Mutating a minibinder against a DUF6455 family protein

The target was a DUF6455 family protein from Paracoccaceae, possibly a single domain of it.

Target sequence: MTHPLGDIRHHFMLSQSMAKVIGADLAHAVHEGRLSQQDWSDAVTRCRGCDWAQACEDWLVAQGEADAAAPATCANAALFRRLAS

Starting binder: DEELEELLEDLKDLFEQFKDMAEKALKKASGSSKKKKPIFETVLPYLEKMSEVFDEIQEHLEEDEDEEEIERKLLIIMMMMEMMMMKLEKILKN

Structure prediction before any mutation:
């Protein structure tokens, strides 16, 4: 039986790219104790359950290097918005 | 699961490549304590922690289950590798 979640590598990259586009500095958040290694593992797992992976990837490519607001469809939008503040 | 074992093997290969990069960075930093000290204080502890997590994954595989925990630990390794790579790049640029 295959896993019901999306590919680990793909969604790890999508989650990192989303954090970067929104301006959430993951390393800084971990250093300040605002994000644990477990919290990040859980966040990537939430991303793996998302049906919008291809649309998410297309959106990320379109953003370039500019800071952007997290799309409402992102399963981790609230997390990244909090970390970016 | 064969897919998880493939990912584990790929991460082990990357881990070995990264250890090689860290050793080469230390050689290039010869005579510069500004570059050597951050490598010893940051990169080497991450390498040690990742080795511990790899050992934990191996134990779960030998006990023949706990796929969710294996996936969780693989994601932790991937994050630690990314954070370590970013720190090493900053050190080498300075």

All structures and binding outcomes below came from computational prediction, and none was measured.

1. For the E3D and K49Q variant, the predicted affinity improved over the starting design. Binder position 3, on helix 1, had no steady target contact as either glutamate or aspartate. On helix 2, Lys49 had also stayed clear, whereas the neutral Gln49 just grazed the target's Gln37. So faint a contact hardly explained the gain, and neither mutation could be credited alone. This variant became the reference.

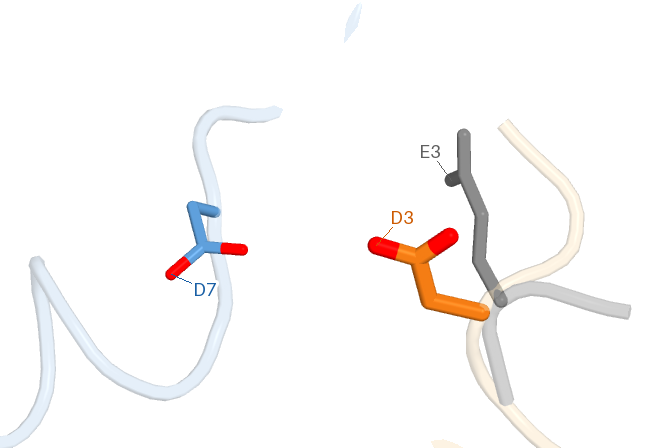
E3D near the target's Asp7, with the old side chain in gray, the new one in orange and target residues in blue. These views use one predicted model apiece and draw its polar contacts as dashes; some don't hold up in repeat predictions, and the text doesn't count them.

2. The D3S and L75F variant was expected to bind far less tightly than the reference. Asp3 had made no steady contact, but Leu75, on binder helix 3, had nestled among the target's Ile8, Phe12, Ser41 and Val44. The variant could not be placed reliably on the target, so its new contacts were unknown. A rigid aromatic ring may have been too large for the space that leucine filled. Both mutations were dropped.

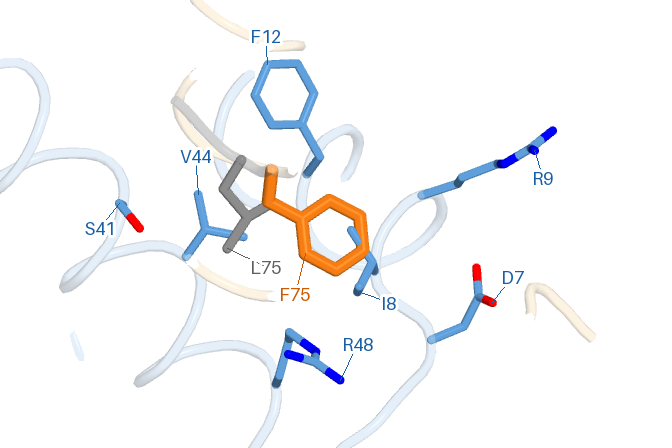
L75F laid onto the earlier design's pose, with target residues including Ile8, Phe12, Ser41 and Val44.

3. On this prediction, M79A with M83V would make binding much stronger. Both mutations shortened methionines on helix 3 without losing their partners: Ala79 still lay against the target's Trp40, and Val83 against Ala27 and Val30. Elsewhere, the binder's Glu82 reached Trp40, its Met86 met His28, and its Tyr46 formed a hydrogen bond to Gln37. Smaller side chains probably let the helix settle closer and brought these other residues into range. The pair was carried forward in the new reference.

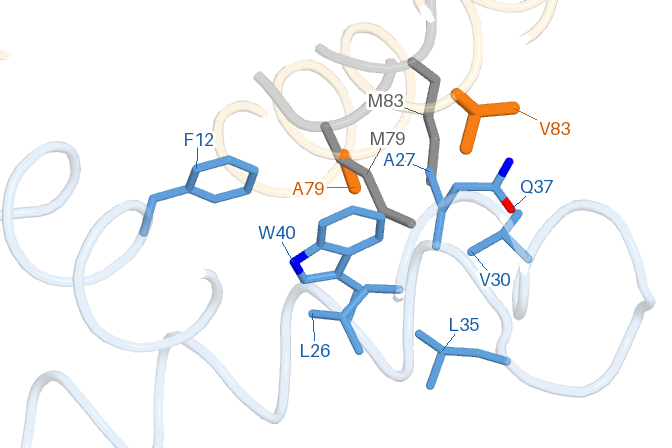
M79A and M83V, with target residues including Ala27, Val30 and Trp40.

4. With I76P, M78I and E82R, the computed affinity fell sharply, and no trustworthy bound arrangement emerged. All three sat on helix 3. Ile76 had rested on the target's Gln37 and Gln38, and Met78 on Ile8 and Phe12. Glu82 had lain against Phe12, Gln16 and Trp40, with a hydrogen bond to Gln16. Proline tends to disrupt a helix, isoleucine is less pliable than methionine, and arginine reversed a charge, so any of them could have done the damage. None was kept.

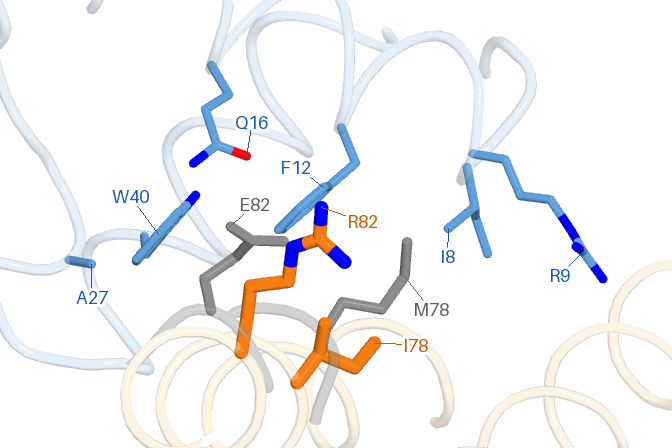
E82R and M78I laid onto the earlier design's pose, with target residues including Ile8, Phe12, Gln16 and Trp40.

5. The E71D and L75I variant was predicted to bind about as well as the reference. On helix 3, the shorter Asp71 preserved both the salt bridge that Glu71 had made with the target's Arg48 and its contact with Ile8, while also leaning against Arg48. Ile75 kept Ser41 and Val44 and touched Phe12 in place of Ile8. Retaining an acid at one site and a similarly sized hydrophobic side chain at the other seemed sufficient. The reference stayed as it was.

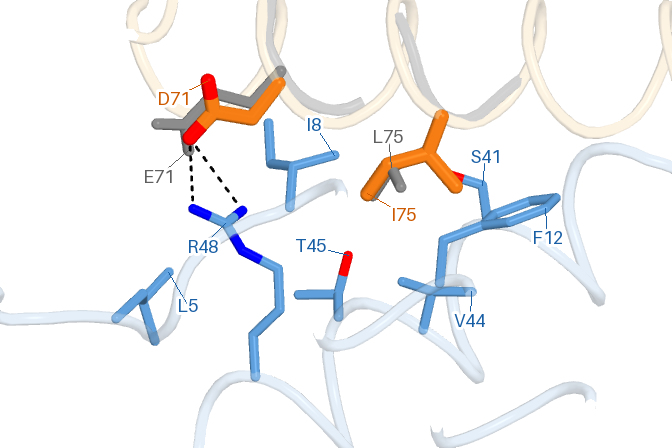
L75I and E71D, with target residues including Ile8, Phe12, Val44 and Arg48.

6. In the model, T42S, M80L and K87L together made binding stronger. Leu80 sat on the target's Gln37 just as Met80 had. Lys87 had only brushed the target's His31, but Leu87 packed against it, a sensible pairing of a nonpolar side chain with a ring. On helix 2, Ser42 came lightly up to His31, where Thr42 had made no steady contact. The binder's Tyr46 also moved its hydrogen bond from Gln37 to His31, Gln49 gained one to Gln37, and Leu75 regained contact with Phe12. Closer engagement of His31 was a plausible source of the gain, though no mutation was isolated. All three entered the reference.

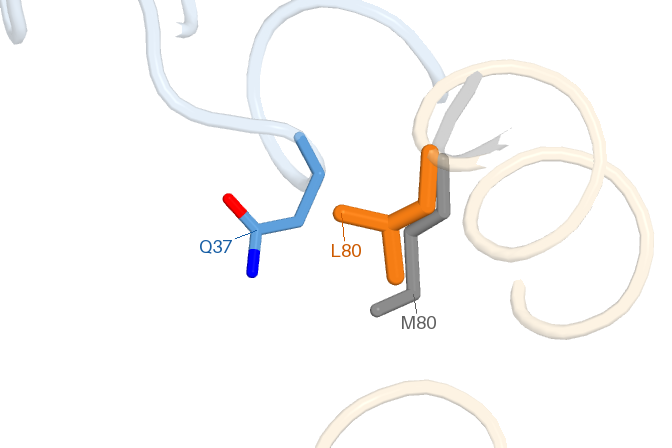
M80L beside the target's Gln37.

7. For K73L, L75I and I77V, the predicted affinity held steady. Binder positions 73 and 77 lay on the contacting helix 3, yet neither engaged the target steadily before or after mutation. Ile75 covered the same Ile8, Phe12, Ser41 and Val44 as leucine had. Essentially unchanged contacts fitted the unchanged outcome, and the mutations were not adopted.

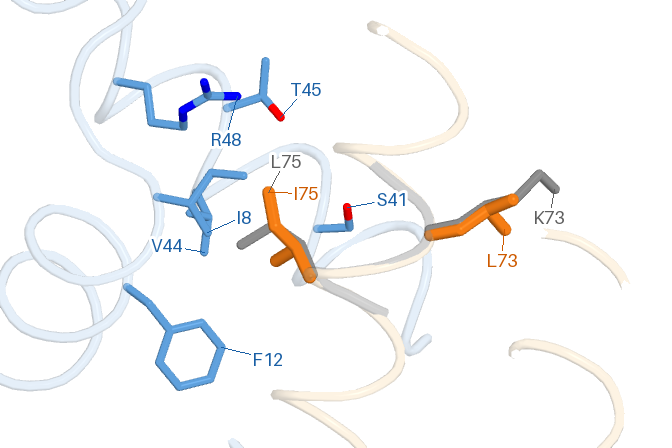
L75I and K73L, with target residues including Ile8, Phe12, Ser41 and Val44.

8. The variant with A79F, V83H and M86L was expected to bind much less tightly. Phe79 spread beyond alanine's partner, the target's Trp40, onto Leu26, Val30 and Gln37. His83 kept Ala27 but exchanged Val30 for Leu26, and Leu86 lost methionine's hold on Ala27, His28 and His31. The binder's Tyr46 also lost its hydrogen bond to His31, Ile76 left Gln38, and Glu82 left Phe12. Bulk at 79 and 83 may have propped the helix away from the target, which would mirror step 3: one side chain touched more while its neighbors touched less. The set was discarded.

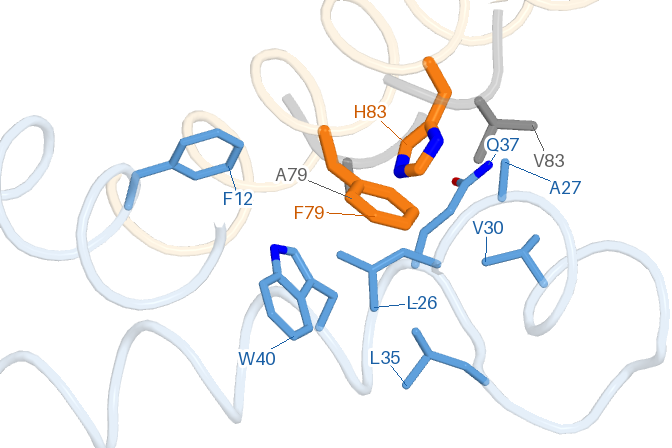
A79F and V83H, with target residues including Leu26, Ala27, Val30 and Trp40.

9. On this prediction, I76L with E82K would make binding far weaker. Leu76 stayed on the target's Gln37 but no longer reached Gln38. Lys82 still lay against Phe12 and Trp40, but glutamate's packing and hydrogen bond with Gln16 were gone. A carboxylate can accept a hydrogen bond from a glutamine amide, which a charged lysine cannot. This suggested a preference for the acid at 82, although position 76 had changed too, as it had in step 4. The reference was retained.

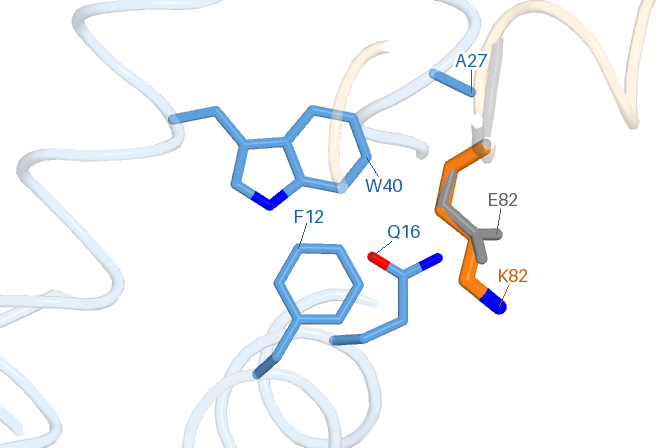
E82K with the target's Phe12, Gln16, Ala27 and Trp40.

10. With F18L and L75I, the modelled affinity stayed about level. Binder position 18, on helix 1, had no steady target contact with either side chain. Ile75 again reproduced leucine's contacts with the target's Ile8, Phe12, Ser41 and Val44, so that patch appeared indifferent to where the side chain branched. Neither mutation was carried forward.

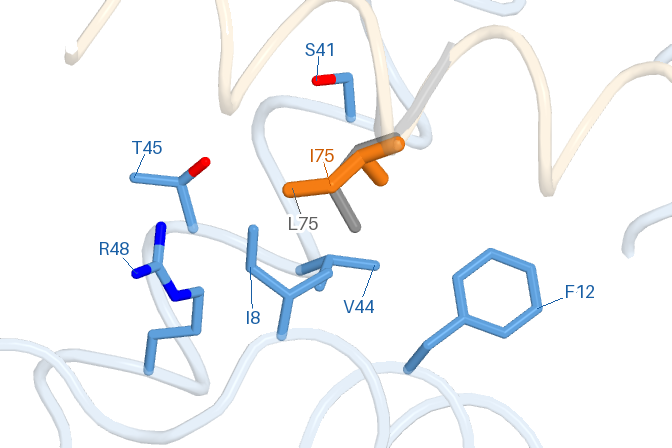
L75I with target residues including Ile8, Phe12, Ser41 and Val44.

11. The E6A, L7F and Y46F variant was predicted to bind far less tightly, and its position on the target was uncertain. On binder helix 1, Glu6 had only skimmed the target's Arg9, while Leu7 had packed against Ile8 and Arg9. Phenylalanine at 46 lacked the hydroxyl that tyrosine could use to bond with His31. That loss, crowding at position 7 and the removal of an acid near Arg9 were all possible causes. The mutations were set aside.

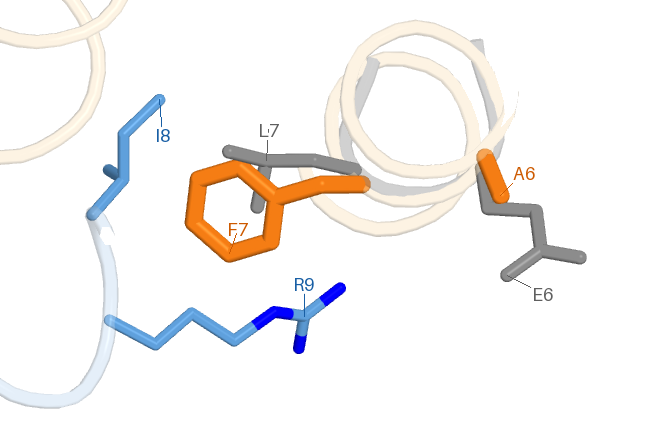
L7F and E6A laid onto the earlier design's pose, beside the target's Ile8 and Arg9.

12. In the model, E6W, Y46L and M86I made binding much weaker, again leaving no dependable picture of the complex. Tryptophan put a large ring near the target's Arg9, and Leu46 had no polar side-chain group to offer His31. Isoleucine at 86 had less reach than the methionine that had stretched across Ala27, His28 and His31. As in step 8, replacing Met86 accompanied a large decline, but its share could not be separated out. The reference stood.

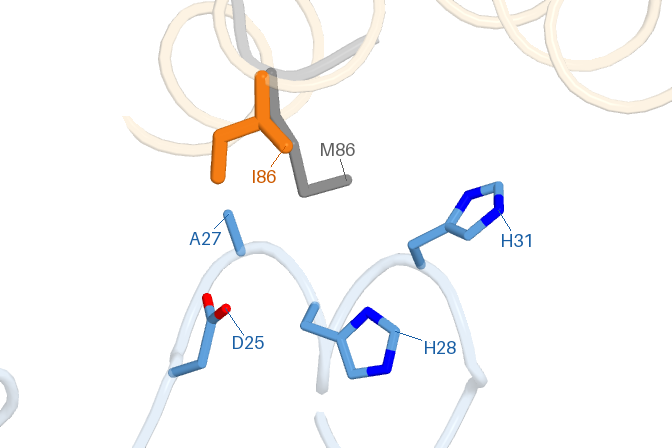
M86I with the target's Asp25, Ala27, His28 and His31.

13. For Y46T with R72Y, the predicted affinity declined. On helix 3, Tyr72 kept the backbone hydrogen bond that Arg72 had made to the target's Ser41, packed against Gln38 and Ser41, and bonded to the backbone of Gln38. The short Thr46, however, lost steady contact with the target, including the bond to His31. The binder's Gln49 also lost its bond to Gln37, and Leu75 slipped off Phe12. These losses apparently outweighed the additions at 72, and the pair was not kept.

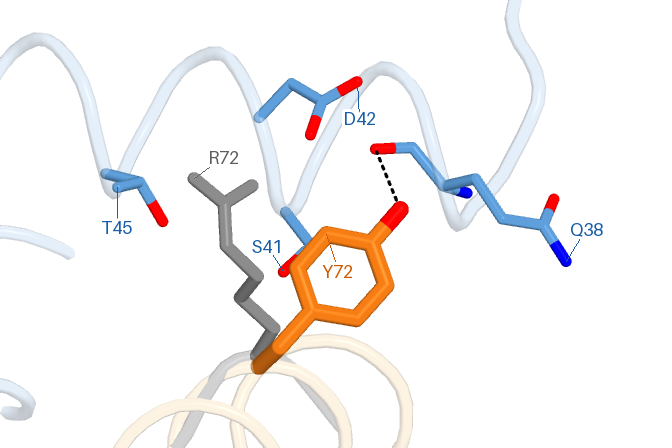
R72Y with the target's Gln38, Ser41, Asp42 and Thr45.

14. The L4Q and Y46H variant was expected to bind less tightly than the reference. On helix 1, Gln4 gave up leucine's marginal contact with the target's Ile8. His46 only grazed Gln37 and did not replace tyrosine's hydrogen bond to His31. Histidine is aromatic and polar but shorter than tyrosine, so reach may have mattered. Every replacement of Tyr46 so far had accompanied a predicted decline, though always alongside other mutations. Both were dropped.

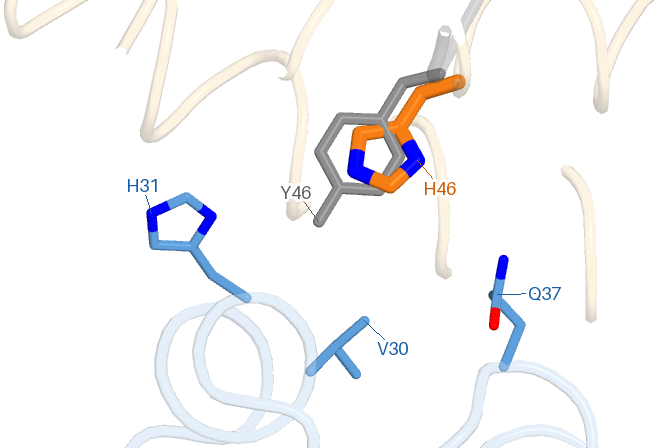
Y46H with the target's Val30, His31 and Gln37.

15. On this prediction, E23K with L75I would leave binding essentially no different. The charge reversal at binder position 23, on helix 1, involved no steady target contact, and Ile75 matched leucine's usual partners. The binder's Ile76 picked up the target's Ser41, while its Glu2 came close to the like-charged Asp7. These shifts may have been minor or may have offset each other. The reference was unchanged.

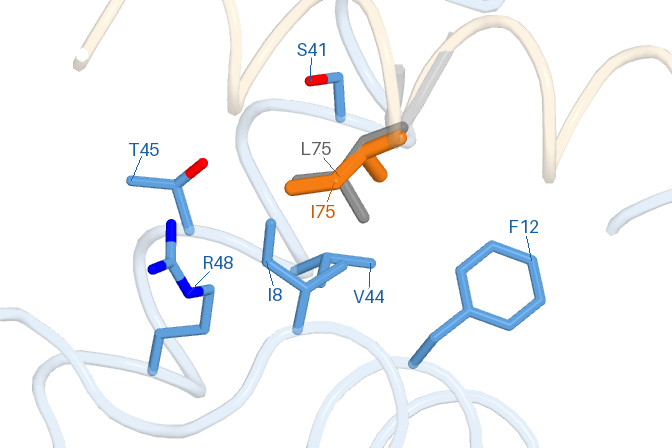
L75I with target residues including Ile8, Phe12, Val44 and Arg48.

16. With D10F and I76K, the computed affinity went down. Asp10, on binder helix 1, had formed a salt bridge with the target's Arg9, which the uncharged Phe10 scarcely touched. Lys76 preserved isoleucine's packing on Gln37 and Gln38 and added a hydrogen bond to Gln38. The lost charge pair was therefore the likelier cause, though the two mutations were not tested apart. Neither was kept.

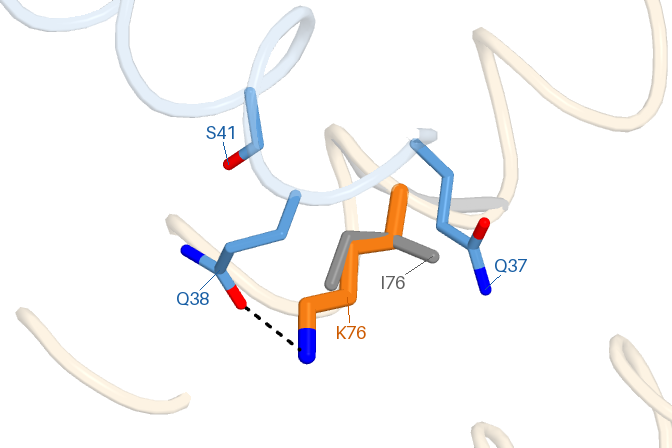
I76K with the target's Gln37, Gln38 and Ser41.

The best design overall was the one from step 6, carrying E3D, T42S, K49Q, M79A, M80L, V83 from the M83V mutation, and K87L. It had a confidently modelled interface and was predicted to bind far more strongly than the starting design.

Final binder: DEDLEELLEDLKDLFEQFKDMAEKALKKASGSSKKKKPIFESVLPYLEQMSEVFDEIQEHLEEDEDEEEIERKLLIIMALMEVMMMLLEKILKN

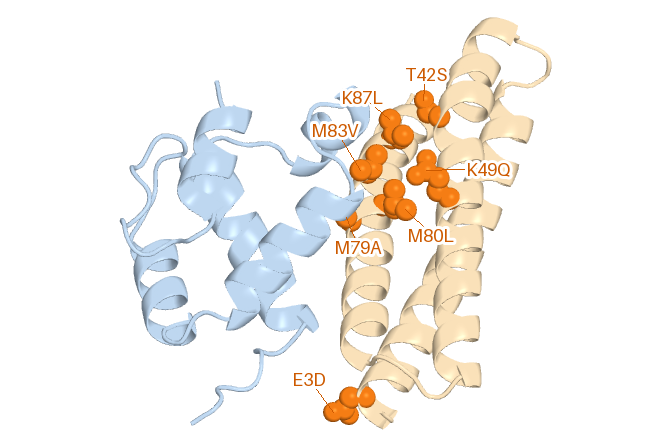
The whole final complex, with the target in pale blue, the binder in pale orange and side chains that differ from the start as orange spheres.

The predictions favored a binder whose helix 3 carried most of the interface. That meant leucine or isoleucine at 75 and methionine at 78 against the target's Ile8 and Phe12, then small side chains at 79 and 83 facing Trp40, Ala27 and Val30. Ile76 and Leu80 covered Gln37, while Met86 and Leu87 packed around His31, and Leu7 from helix 1 lay on Ile8 and Arg9.

Around that packing, the favored designs had acids at binder positions 10, 71 and 82, paired with the target's Arg9, Arg48 and Gln16 respectively, plus hydrogen bonds from Tyr46 to His31 and Gln49 to Gln37. With the caveat that mutations always came in groups, the predictions argued against rings at 7, 75, 79 and 83, proline within helix 3, a positive charge at 82, and giving up Asp10, Tyr46 or Met86.